# Reshaping a Three-Helix Minibinder Against a Phage Connector Protein

## The starting pose

The target is a phage gp6-like head-tail connector protein, possibly one domain of it. Proteins of this family help join the head of a bacterial virus to its tail.

Target sequence: MYESKAIVSIVDADYLRRYLRIDDDSEDAFLEELGRAATENLEHRLKRHVIARNSSDSEAVCTDKESVPAALRVWVGASVAFAYTNRESDSEKSFTSTPYFERLIDPWRAYK

The binder is a minibinder of 63 residues: a proline-rich loop at the front, then three helices.

Starting binder sequence: HPPPPFISAEQALSIFEELEELEDDPEFIEMFDGNPEKARRFIRNVMKQFMEDYREEVERQAQ

Here is the predicted structure of the unmutated complex.
Amino acid sequence: MYESKAIVSIVDADYLRRYLRIDDDSEDAFLEELGRAATENLEHRLKRHVIARNSSDSEAVCTDKESVPAALRVWVGASVAFAYTNRESDSEKSFTSTPYFERLIDPWRAYK
Amino acid sequence: HPPPPFISAEQALSIFEELEELEDDPEFIEMFDGNPEKARRFIRNVMKQFMEDYREEVERQAQ
Repeated sequence: MYESKAIVSIVDADYLRRYLRIDDDSEDAFLEELGRAATENLEHRLKRHVIARNSSDSEAVCTDKESVPAALRVWVGASVAFAYTNRESDSEKSFTSTPYFERLIDPWRAYK
Repeated sequence: HPPPPFISAEQALSIFEELEELEDDPEFIEMFDGNPEKARRFIRNVMKQFMEDYREEVERQAQ
């Protein structure tokens, strides 16, 4: 419980398997790690946490997973899907480096 | 300026329009090794998942 507050992924393996059309749960741990990494990247770009780490985290976007804005969830899901689809490539390309995906999350960036 | 946690129907439509433009963007296609079918499939999955999530968000707001 307490350790999970450090990085709270806004997607889980069940969501990601449906997104990617994966039939079994053999890669769930990998998908969840990708979800945490993508959520961390999102939070770095926003300069705020998506899900509040605690009651003192007043700058977070929301307080629970079900309140996460759809655009942010899609951004994280797309980031995981891109990384998963290109996991066999030595490319260091990232979909998050395109101007469009930065603009998708712009409304939730920290103002100050 | 941080927006509320919801998005309006107008914002959702704008997202769909931008996603449709992105699937033909040469810089985006290059991220998929220049394979436009991979890029298109990726965008179509994003659009599908966004519609599902947005519909749930709208229904949650109605409660």

Structures and outcomes here all come from a structure prediction model, not from measurement, and may not reflect real binding.

In the starting pose, the front loop brings the binder's Ile7 against the target's Trp108. Helix 1 lays Ile15 on Leu104, Glu18 on Tyr100, and Leu22 on Tyr100 and Phe101. Helix 2 places Met31 and Phe32 on the target's Phe82, with Met31 also reaching Lys93 and Thr98. Just after it, the binder's Asp33 forms a salt bridge with Lys93.

Helix 3 runs the length of the interface. Phe42 sits on Ala78, Ala81 and Phe82, Gln49 on Tyr15 and Tyr19, and Phe50 on Ala70 and Val74. Further along are the acids: Glu52 pairs with the target's Arg18, Asp53 with Tyr15 and Arg73, and Glu57 with the backbone of Ala70. One feature looks less comfortable, since the binder's Lys48 lies near the target's Arg21, and both are positive.

The surface is therefore mixed, with aromatic and greasy patches bordered by tyrosine hydroxyls and positive charges. Each design below changes the reference, meaning the best design so far, and is compared with it.

## The Phe82 patch and the two ends of helix 3

The first design carries the mutation Phe32 to Arg, in helix 2. In the reference, Phe32 rests on the target's Phe82. In this binder, Phe32 to Arg reduces predicted binding, so the starting design remains the reference. The model finds no settled position for the arginine. A likely reason is that a charged, flexible side chain is a poor replacement for an aromatic ring facing another aromatic ring.

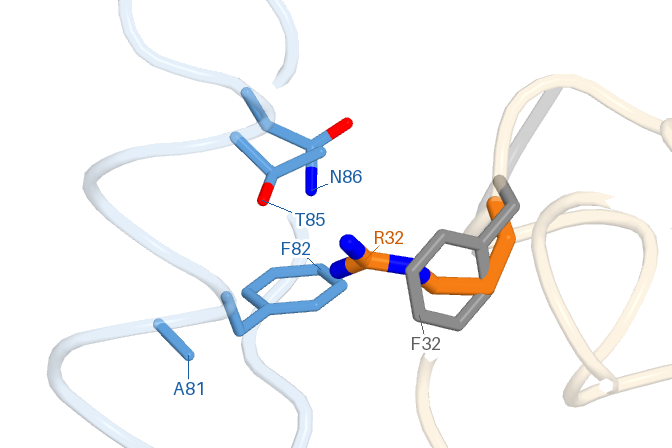
Close-up of Phe32 to Arg laid onto the earlier design's pose, near Phe82 and Thr85, with the old side chain in gray, the new one in orange and the target's residues in blue. In every panel, a dashed line is a polar contact in that particular model; the text counts only contacts that most of the models share.

The second design moves to the far end of helix 3 with Glu57 to Asp. The glutamate's side chain hydrogen-bonds to the backbone of the target's Ala70. In this model, Glu57 to Asp appears to leave the binder no better or worse at binding the target, and the reference does not change. The aspartate keeps that hydrogen bond and also touches Ala70, while the binder's Arg60 now lies near the target's Arg73, a pairing of like charges. The tie probably reflects the acid group that both side chains share.

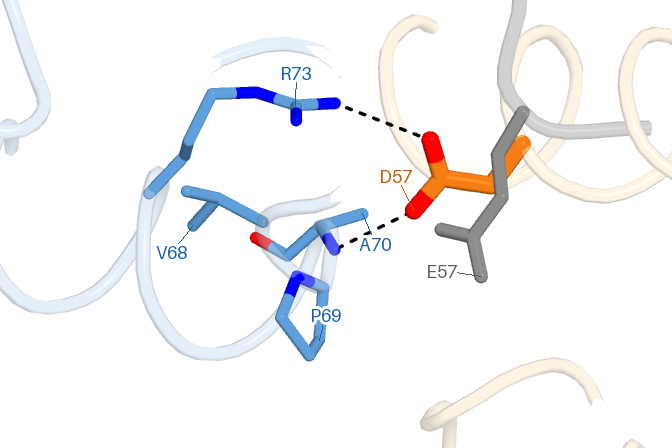
Close-up of Glu57 to Asp beside the target's Ala70 and Arg73.

Near the start of helix 3, the next design has Phe42 to Met. Phe42 covers the target's Ala78, Ala81 and Phe82. According to the prediction, the Phe42 to Met variant binds the target worse than the reference, which stays in place. Methionine is also nonpolar, but the model cannot place it with confidence. The loss suggests that the flat, rigid ring matters here, beyond greasiness alone.

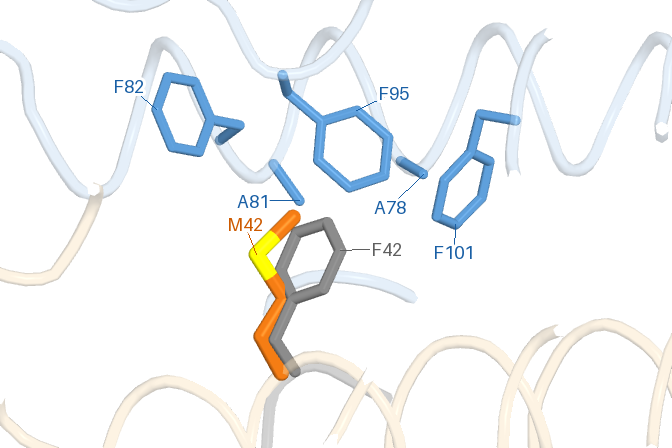
Close-up of Phe42 to Met near the target's Ala78, Ala81 and Phe82.

The following design combines Glu30 to Leu and Met31 to Tyr in helix 2 with Gln49 to Trp in helix 3. Glu30 only grazes the target's Lys93, Met31 touches Phe82, Lys93 and Thr98, and Gln49 lies on Tyr15 and Tyr19. Against the reference, the triple variant ties on predicted affinity and is not carried forward.

The new contacts look richer than that result. The backbones of Leu30 and Tyr31 both hydrogen-bond to Lys93, and Tyr31 keeps all of methionine's contacts. Trp49 hydrogen-bonds to Tyr15 and spreads over Tyr15, Tyr19, Gly77 and Ala81. Elsewhere, the binder's Phe42 reaches Phe95 and its Ile43 reaches Phe101. The contacts do not explain why none of this shows up as a gain, and with three mutations together, one may be offsetting another.

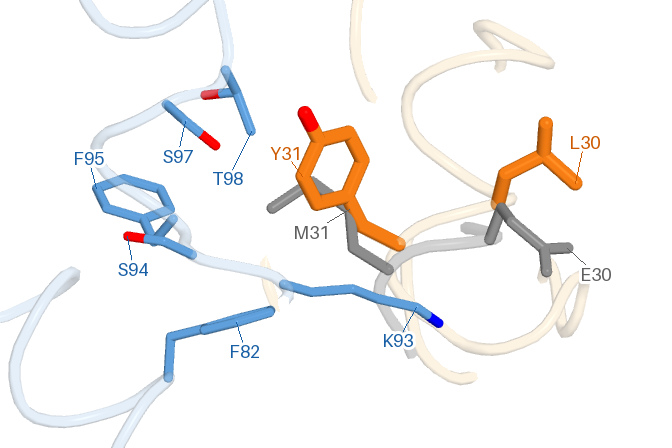
Close-up of Glu30 to Leu and Met31 to Tyr around the target's Phe82, Lys93 and Thr98.

## Trp108 and the middle of helix 3

In the front loop, this design changes Ile7 to Leu. Ile7 sits against the target's Trp108. In this binder, Ile7 to Leu boosts predicted binding, and the variant becomes the new reference. Leu7 makes the same contact with Trp108, so the local picture explains little. The other changes lie further away: the binder's Phe28 and Met31 now touch Tyr100, and Ile43 touches Phe101. The two side chains have the same atoms in a different branching pattern, so a small difference in shape may let the whole binder settle more closely.

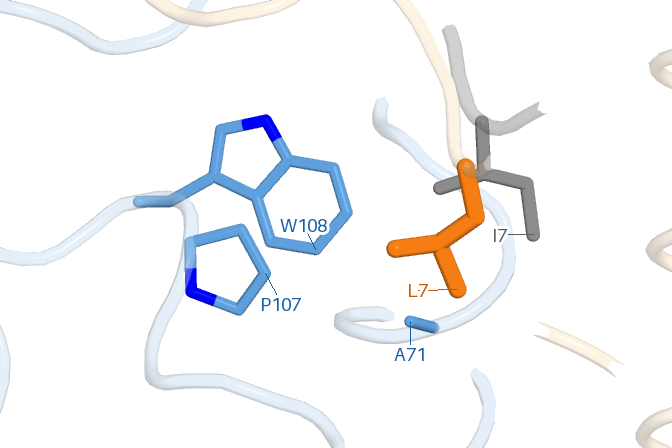
Close-up of Ile7 to Leu against the target's Trp108, with Ala71 and Pro107 nearby.

Midway along helix 3, the next design has Val46 to His. In the reference, Val46 touches only the target's Tyr19. In this model, Val46 to His appears to leave the binder much better at binding the target, and it becomes the reference.

His46 hydrogen-bonds to both Tyr19 and Tyr100 and packs against Val74, Tyr100 and Phe101. Around it, the binder's Ile15 and Leu19 gain contact with Tyr100, and Leu22 with Thr98. There are losses too: Leu7 no longer touches Trp108, Ile15 leaves Leu104, and Glu18 leaves Arg103. The likely reason for the large gain is that histidine offers both a ring for packing and polar atoms for hydrogen bonds, whereas valine offers only a small greasy surface.

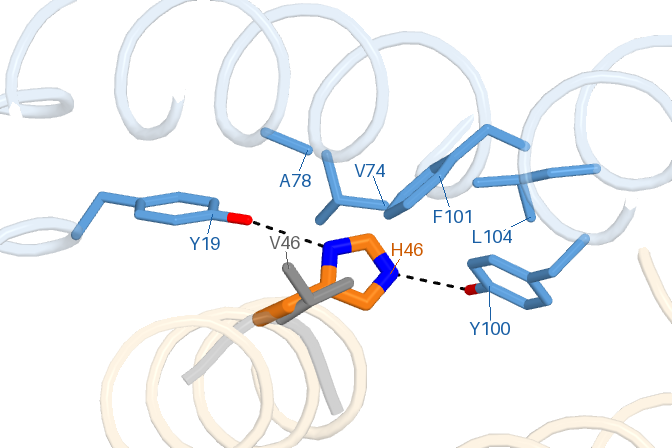
Close-up of Val46 to His between the target's Tyr19 and Tyr100, with Val74 and Phe101 nearby.

## The polar stretch of helix 3

This design makes three mutations in helix 3: Asn45 to Val, Asp53 to Glu and Tyr54 to Trp. The side chain of Asn45 hydrogen-bonds to the backbone of the target's Tyr19 and also packs on that residue. Asp53 hydrogen-bonds to Tyr15 and touches Tyr15, Ala70 and Val74, while Tyr54 makes only slight contact with Ala70. According to the prediction, the triple variant binds the target much worse than the reference, which is kept.

Val45 still touches Tyr19 but has no polar group to hydrogen-bond with. Glu53 keeps its hydrogen bond to Tyr15 and gains a salt bridge with Arg73, yet no longer touches Ala70. Trp54 finds no steady partner. Elsewhere, the binder's Gln49 loses Tyr15 and Val74, and Asp33 exchanges a hydrogen bond to Ser89 for a salt bridge with Lys93. The missing Asn45 hydrogen bond is a plausible contributor, but the three mutations cannot be separated.

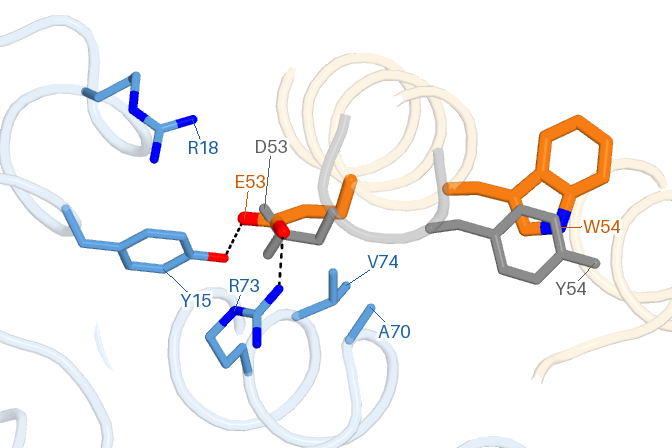
Close-up of Asp53 to Glu and Tyr54 to Trp near the target's Tyr15, Ala70, Arg73 and Val74.

A single mutation comes next, Gln49 to Leu. In the current reference, Gln49 touches the target's Tyr15, Tyr19 and Val74. Against the reference, the Gln49 to Leu variant loses heavily on predicted affinity, and the reference stands.

Leu49 keeps only Tyr19. Other contacts loosen as well: the binder's Pro5 leaves Trp108, Lys38 leaves Thr85, and Asp53 leaves Tyr15, although Asp53 gains a salt bridge with Arg73. The likely trouble is the lost contact with Tyr15, which the tryptophan tried earlier at this position retains.

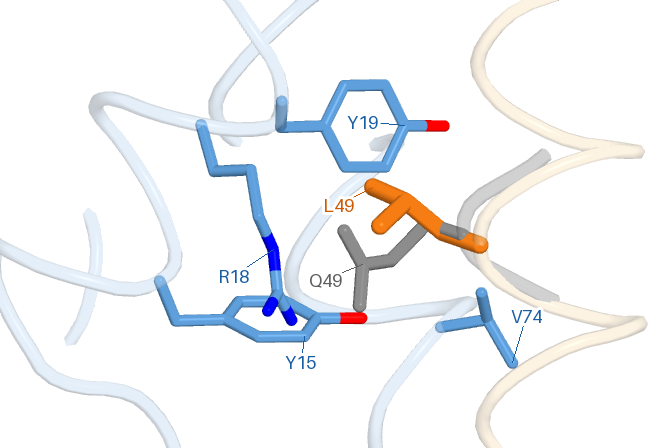
Close-up of Gln49 to Leu near the target's Tyr15, Tyr19 and Val74.

Another triple design joins Phe32 to Met in helix 2 with Asn45 to Trp and Asp53 to Leu in helix 3. Phe32 now rests on the target's Phe82 and Thr85, while Asn45 and Asp53 hold the polar contacts with Tyr19 and Tyr15 described above. In this binder, the three mutations together sharply reduce predicted binding, and the reference remains. The model gives none of the new side chains a dependable position. Two polar side chains have become nonpolar, so lost hydrogen bonding probably contributes, though the share of each mutation is unknown.

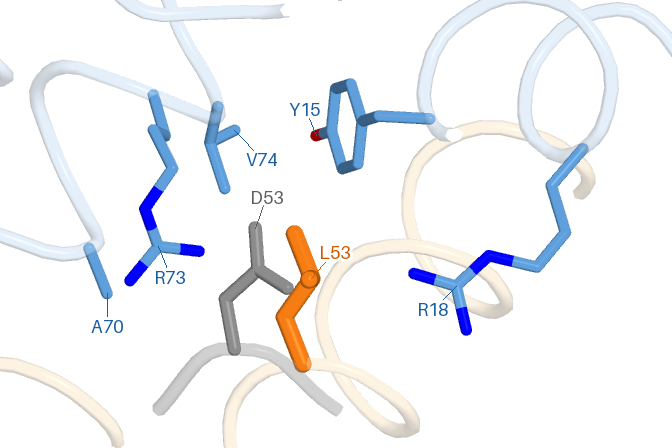
Close-up of Asp53 to Leu near the target's Tyr15, Ala70 and Val74.

Position 46 returns with His46 to Trp. His46 is the residue that hydrogen-bonds to the target's Tyr19 and Tyr100 while packing on Val74, Tyr100 and Phe101. In this model, His46 to Trp appears to leave the binder much worse at binding the target, so histidine stays. No reliable position emerges for the tryptophan. Its ring system is considerably larger than histidine's, and the likely reason is that it does not fit the same space.

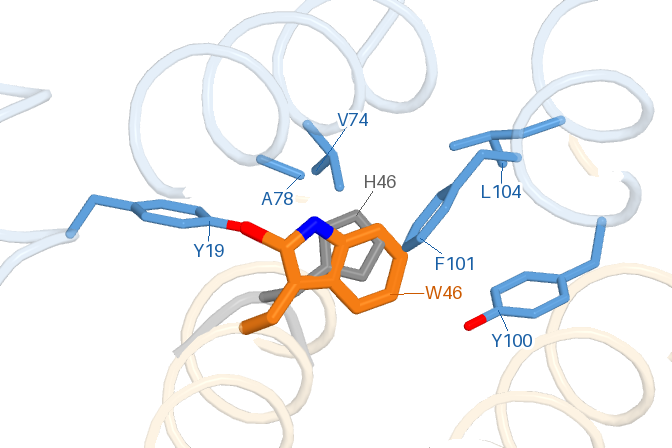
Close-up of His46 to Trp near the target's Tyr19, Val74, Tyr100 and Phe101.

## Helix 1, the front loop and the start of helix 3

In helix 1, this design has Leu19 to Phe. Leu19 touches the target's Tyr100. According to the prediction, the Leu19 to Phe variant binds the target worse than the reference, which is unchanged. Phe19 actually touches more, reaching both Tyr100 and Phe101, while the binder's Gln49 loses Val74. The added contact does not explain the drop. Phenylalanine's greater bulk may disturb the fit around it, but that is only a guess.

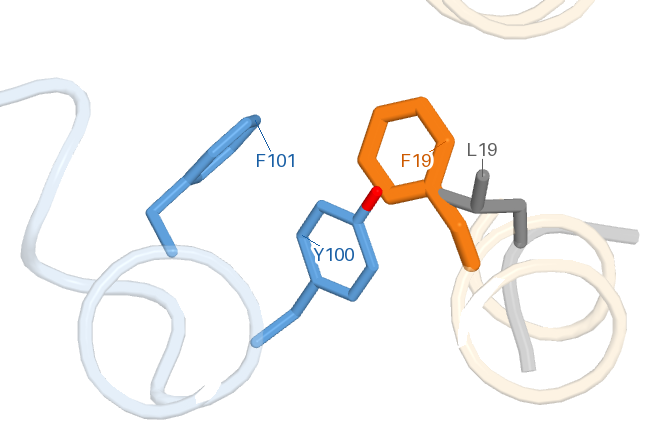
Close-up of Leu19 to Phe near the target's Tyr100 and Phe101.

At the start of helix 3, the next design has Lys38 to Leu. Lys38 lies against the target's Thr85. Against the reference, the Lys38 to Leu variant ties on predicted affinity and is not adopted. Leucine makes the same contact with Thr85, which suggests that the lysine's charge does little here.

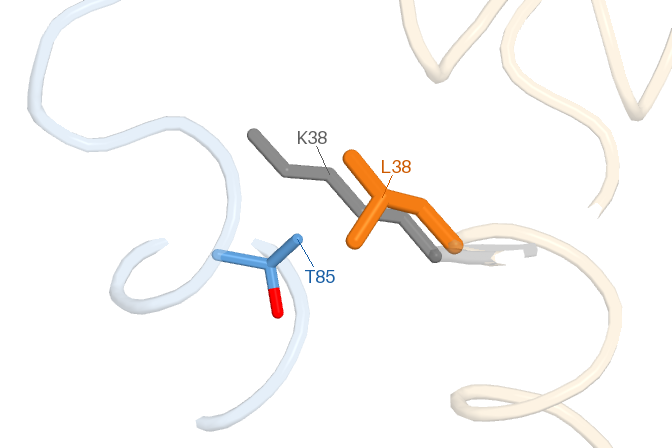
Close-up of Lys38 to Leu beside the target's Thr85.

The front loop is changed by Pro5 to Arg. Pro5 packs against the target's Trp108. In this binder, Pro5 to Arg does not noticeably alter predicted binding, and the reference keeps its proline. Arg5 still lies on Trp108, which probably accounts for the tie, although the binder's Gln49 loses Val74.

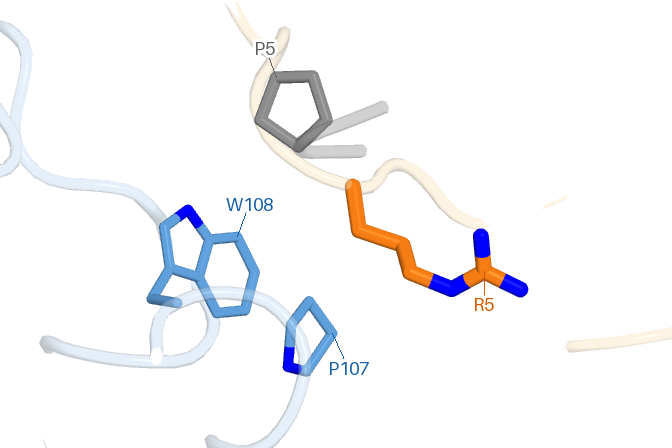
Close-up of Pro5 to Arg near the target's Trp108 and Pro107, with the old binder laid onto the new pose.

Lys38 is tried again, this time as Lys38 to Asn, at the same contact with the target's Thr85. In this model, Lys38 to Asn appears to leave the binder no better or worse at binding the target, and the reference is retained. Asparagine also touches Thr85, and the binder's Asp33 gains a salt bridge with Lys93. Lysine, leucine and asparagine all come out level, so this position seems to accept quite different side chains.

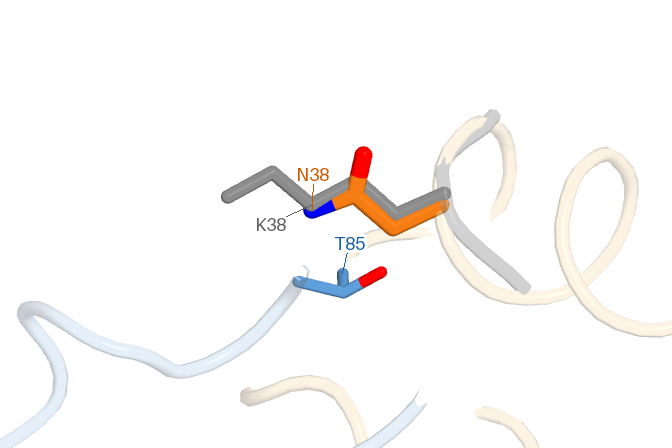
Close-up of Lys38 to Asn beside the target's Thr85.

## Contacts shared across the helices

This design makes three mutations along helix 3: Gln49 to Lys, Glu52 to Lys and Glu57 to Pro. Gln49 touches the target's Tyr15, Tyr19 and Val74. Glu52 has no steady contact in the current reference, and the side chain of Glu57 hydrogen-bonds to the backbone of Ala70. According to the prediction, the triple variant binds the target much worse than the reference, which holds its place. None of the three new side chains is placed reliably. Two added lysines and two lost acids make this helix more positive near the target's Arg18 and Arg73, so repulsion is a likely contributor, but no single mutation can be blamed.

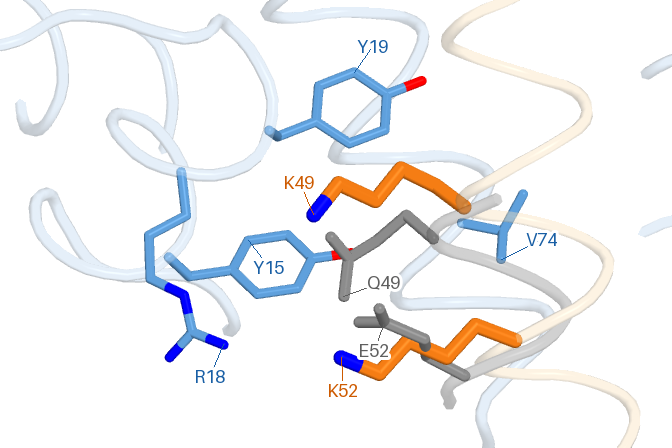
Close-up of Gln49 to Lys and Glu52 to Lys near the target's Tyr15, Arg18 and Tyr19.

The next design spans three regions, with Phe6 to Tyr in the front loop, Ile15 to Leu in helix 1 and Met31 to Leu in helix 2. Phe6 has no steady contact, Ile15 touches the target's Tyr100, and Met31 touches Phe82, Lys93 and Phe95. Against the reference, the triple variant wins on predicted affinity and becomes the new reference.

The side chain of Tyr6 hydrogen-bonds to the backbone of Ser67, and Tyr6 also packs on Pro69. Leu15 covers Tyr100, Arg103 and Leu104. Leu31 keeps Phe82 and Lys93 but gives up Phe95. Elsewhere, the binder's Leu7 regains Trp108, Leu22 touches Tyr100, and Phe28 touches Thr98, while Phe50 loses Ala71. The added contacts of Tyr6 and Leu15 fit the improvement, but the three mutations share the credit.

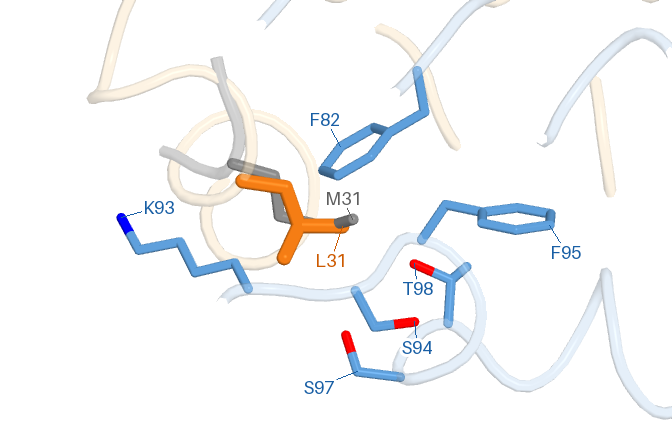
Close-up of Met31 to Leu near the target's Phe82, Lys93 and Phe95.

Helix 3 is then changed at three places: His46 to Phe, Asp53 to Leu and Arg60 to His. His46 hydrogen-bonds to the target's Tyr19 and Tyr100, Asp53 hydrogen-bonds to Tyr15, and Arg60 barely meets Glu66. In this binder, the three mutations together greatly reduce predicted binding, leaving the reference as it was.

Phe46 packs well, on Val74, Ala78, Phe101 and Leu104, and Leu53 covers Ala70, Ala71 and Val74. His60 has no steady contact. The binder's Leu19 gains Phe101 and its Phe42 gains Phe95, but in the front loop Pro5 loses its backbone hydrogen bond to Trp108, and Tyr6 loses both Ser67 and Pro69. Greasy contact remains plentiful, so the likely cost is the hydrogen bonding that phenylalanine and leucine cannot supply.

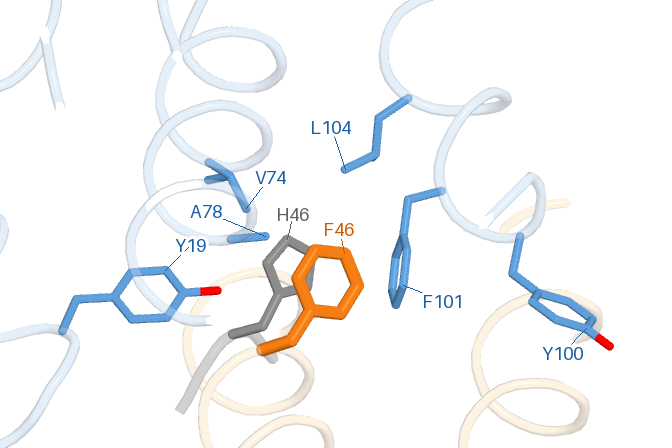
Close-up of His46 to Phe near the target's Tyr19, Val74, Tyr100 and Phe101.

## The front end of the chain

At the first residue, this design has His1 to Ser. His1 touches the target's Thr63. In this model, His1 to Ser appears to leave the binder no better or worse at binding the target, and the reference is not replaced. Serine makes no steady contact, so the one at Thr63 seems to contribute little.

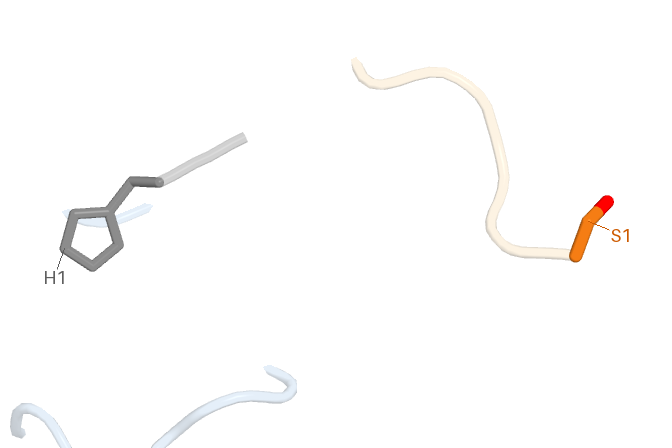
Close-up of His1 to Ser, with the old binder laid onto the new pose and no target residue close enough to be drawn.

Pro5 to Arg is now tried again, in the newer reference. Here Pro5 packs on the target's Trp108, and its backbone hydrogen-bonds to the same residue. According to the prediction, the Pro5 to Arg variant binds the target no differently from the reference, and proline stays.

Arg5 makes only slight contact with Pro69, and Tyr6 loses its contacts with Ser67 and Pro69. In exchange, the binder's Pro3 touches Arg48, and Pro4 packs on Pro107 while its backbone hydrogen-bonds to Trp108. The tie may mean that these neighbouring contacts make up for the lost ones.

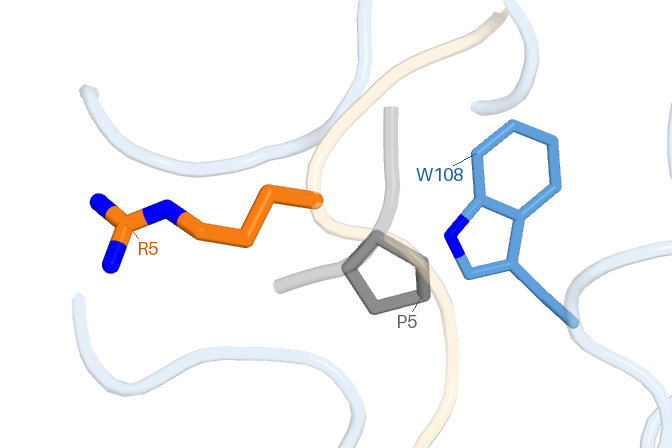
Close-up of Pro5 to Arg near the target's Trp108.

## The finished interface

The best design overall is the one combining Phe6 to Tyr, Ile15 to Leu and Met31 to Leu with the earlier Ile7 to Leu and Val46 to His. Its predicted binding is much better than that of the starting design.

Final binder sequence: HPPPPYLSAEQALSLFEELEELEDDPEFIELFDGNPEKARRFIRNHMKQFMEDYREEVERQAQ

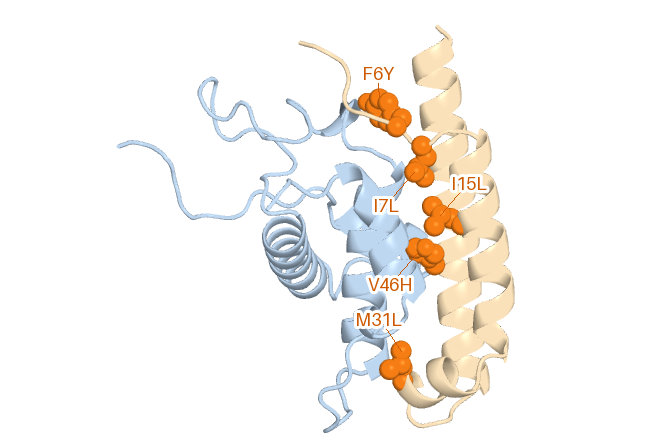
The whole final complex, with the target in pale blue, the binder in pale orange and the side chains that differ from the start as orange spheres.

## What this target wants from a binder

The predictions favor a binder that matches this mixed surface, placing rings and greasy side chains on the hydrophobic patches and polar groups beside the tyrosines.

Position 46 gives the clearest lesson. Between the target's Tyr19 and Tyr100, a side chain that both packs and hydrogen-bonds is favored. Histidine does both, while valine and tryptophan fare much worse in single comparisons. Phenylalanine also appears in a heavily losing design, but only alongside other mutations.

Position 49 needs to stay in touch with Tyr15. Glutamine does this, and leucine alone is costly. Tryptophan ties within a group in an earlier reference, so it is not ruled out. Nearby, Asn45 and Asp53 hydrogen-bond to the backbone of Tyr19 and to the side chain of Tyr15. Every replacement tried at either position belongs to a heavily losing group, so keeping both is prudent, though neither is proven essential.

Around Phe82, aromatic rings at positions 32 and 42 are favored. Arginine at 32 and methionine at 42 each weaken predicted binding. Leucine suits position 7 by Trp108 better than isoleucine, and suits position 19 by Tyr100 better than phenylalanine. Tyr6, Leu15 and Leu31 arrive together in an improved design, so their separate worth is unknown.

At position 57, an acid that reaches the backbone of Ala70 works as either glutamate or aspartate. Positions 1, 5 and 38 tolerate the changes tried, which makes them reasonable places to adjust other properties.

The main things to avoid are greasy replacements that give up hydrogen bonds to the tyrosines, bulk where space seems limited, and probably extra positive charge near Arg18 and Arg73. More contacts alone are not a reliable guide, since some designs gain them and still tie or lose.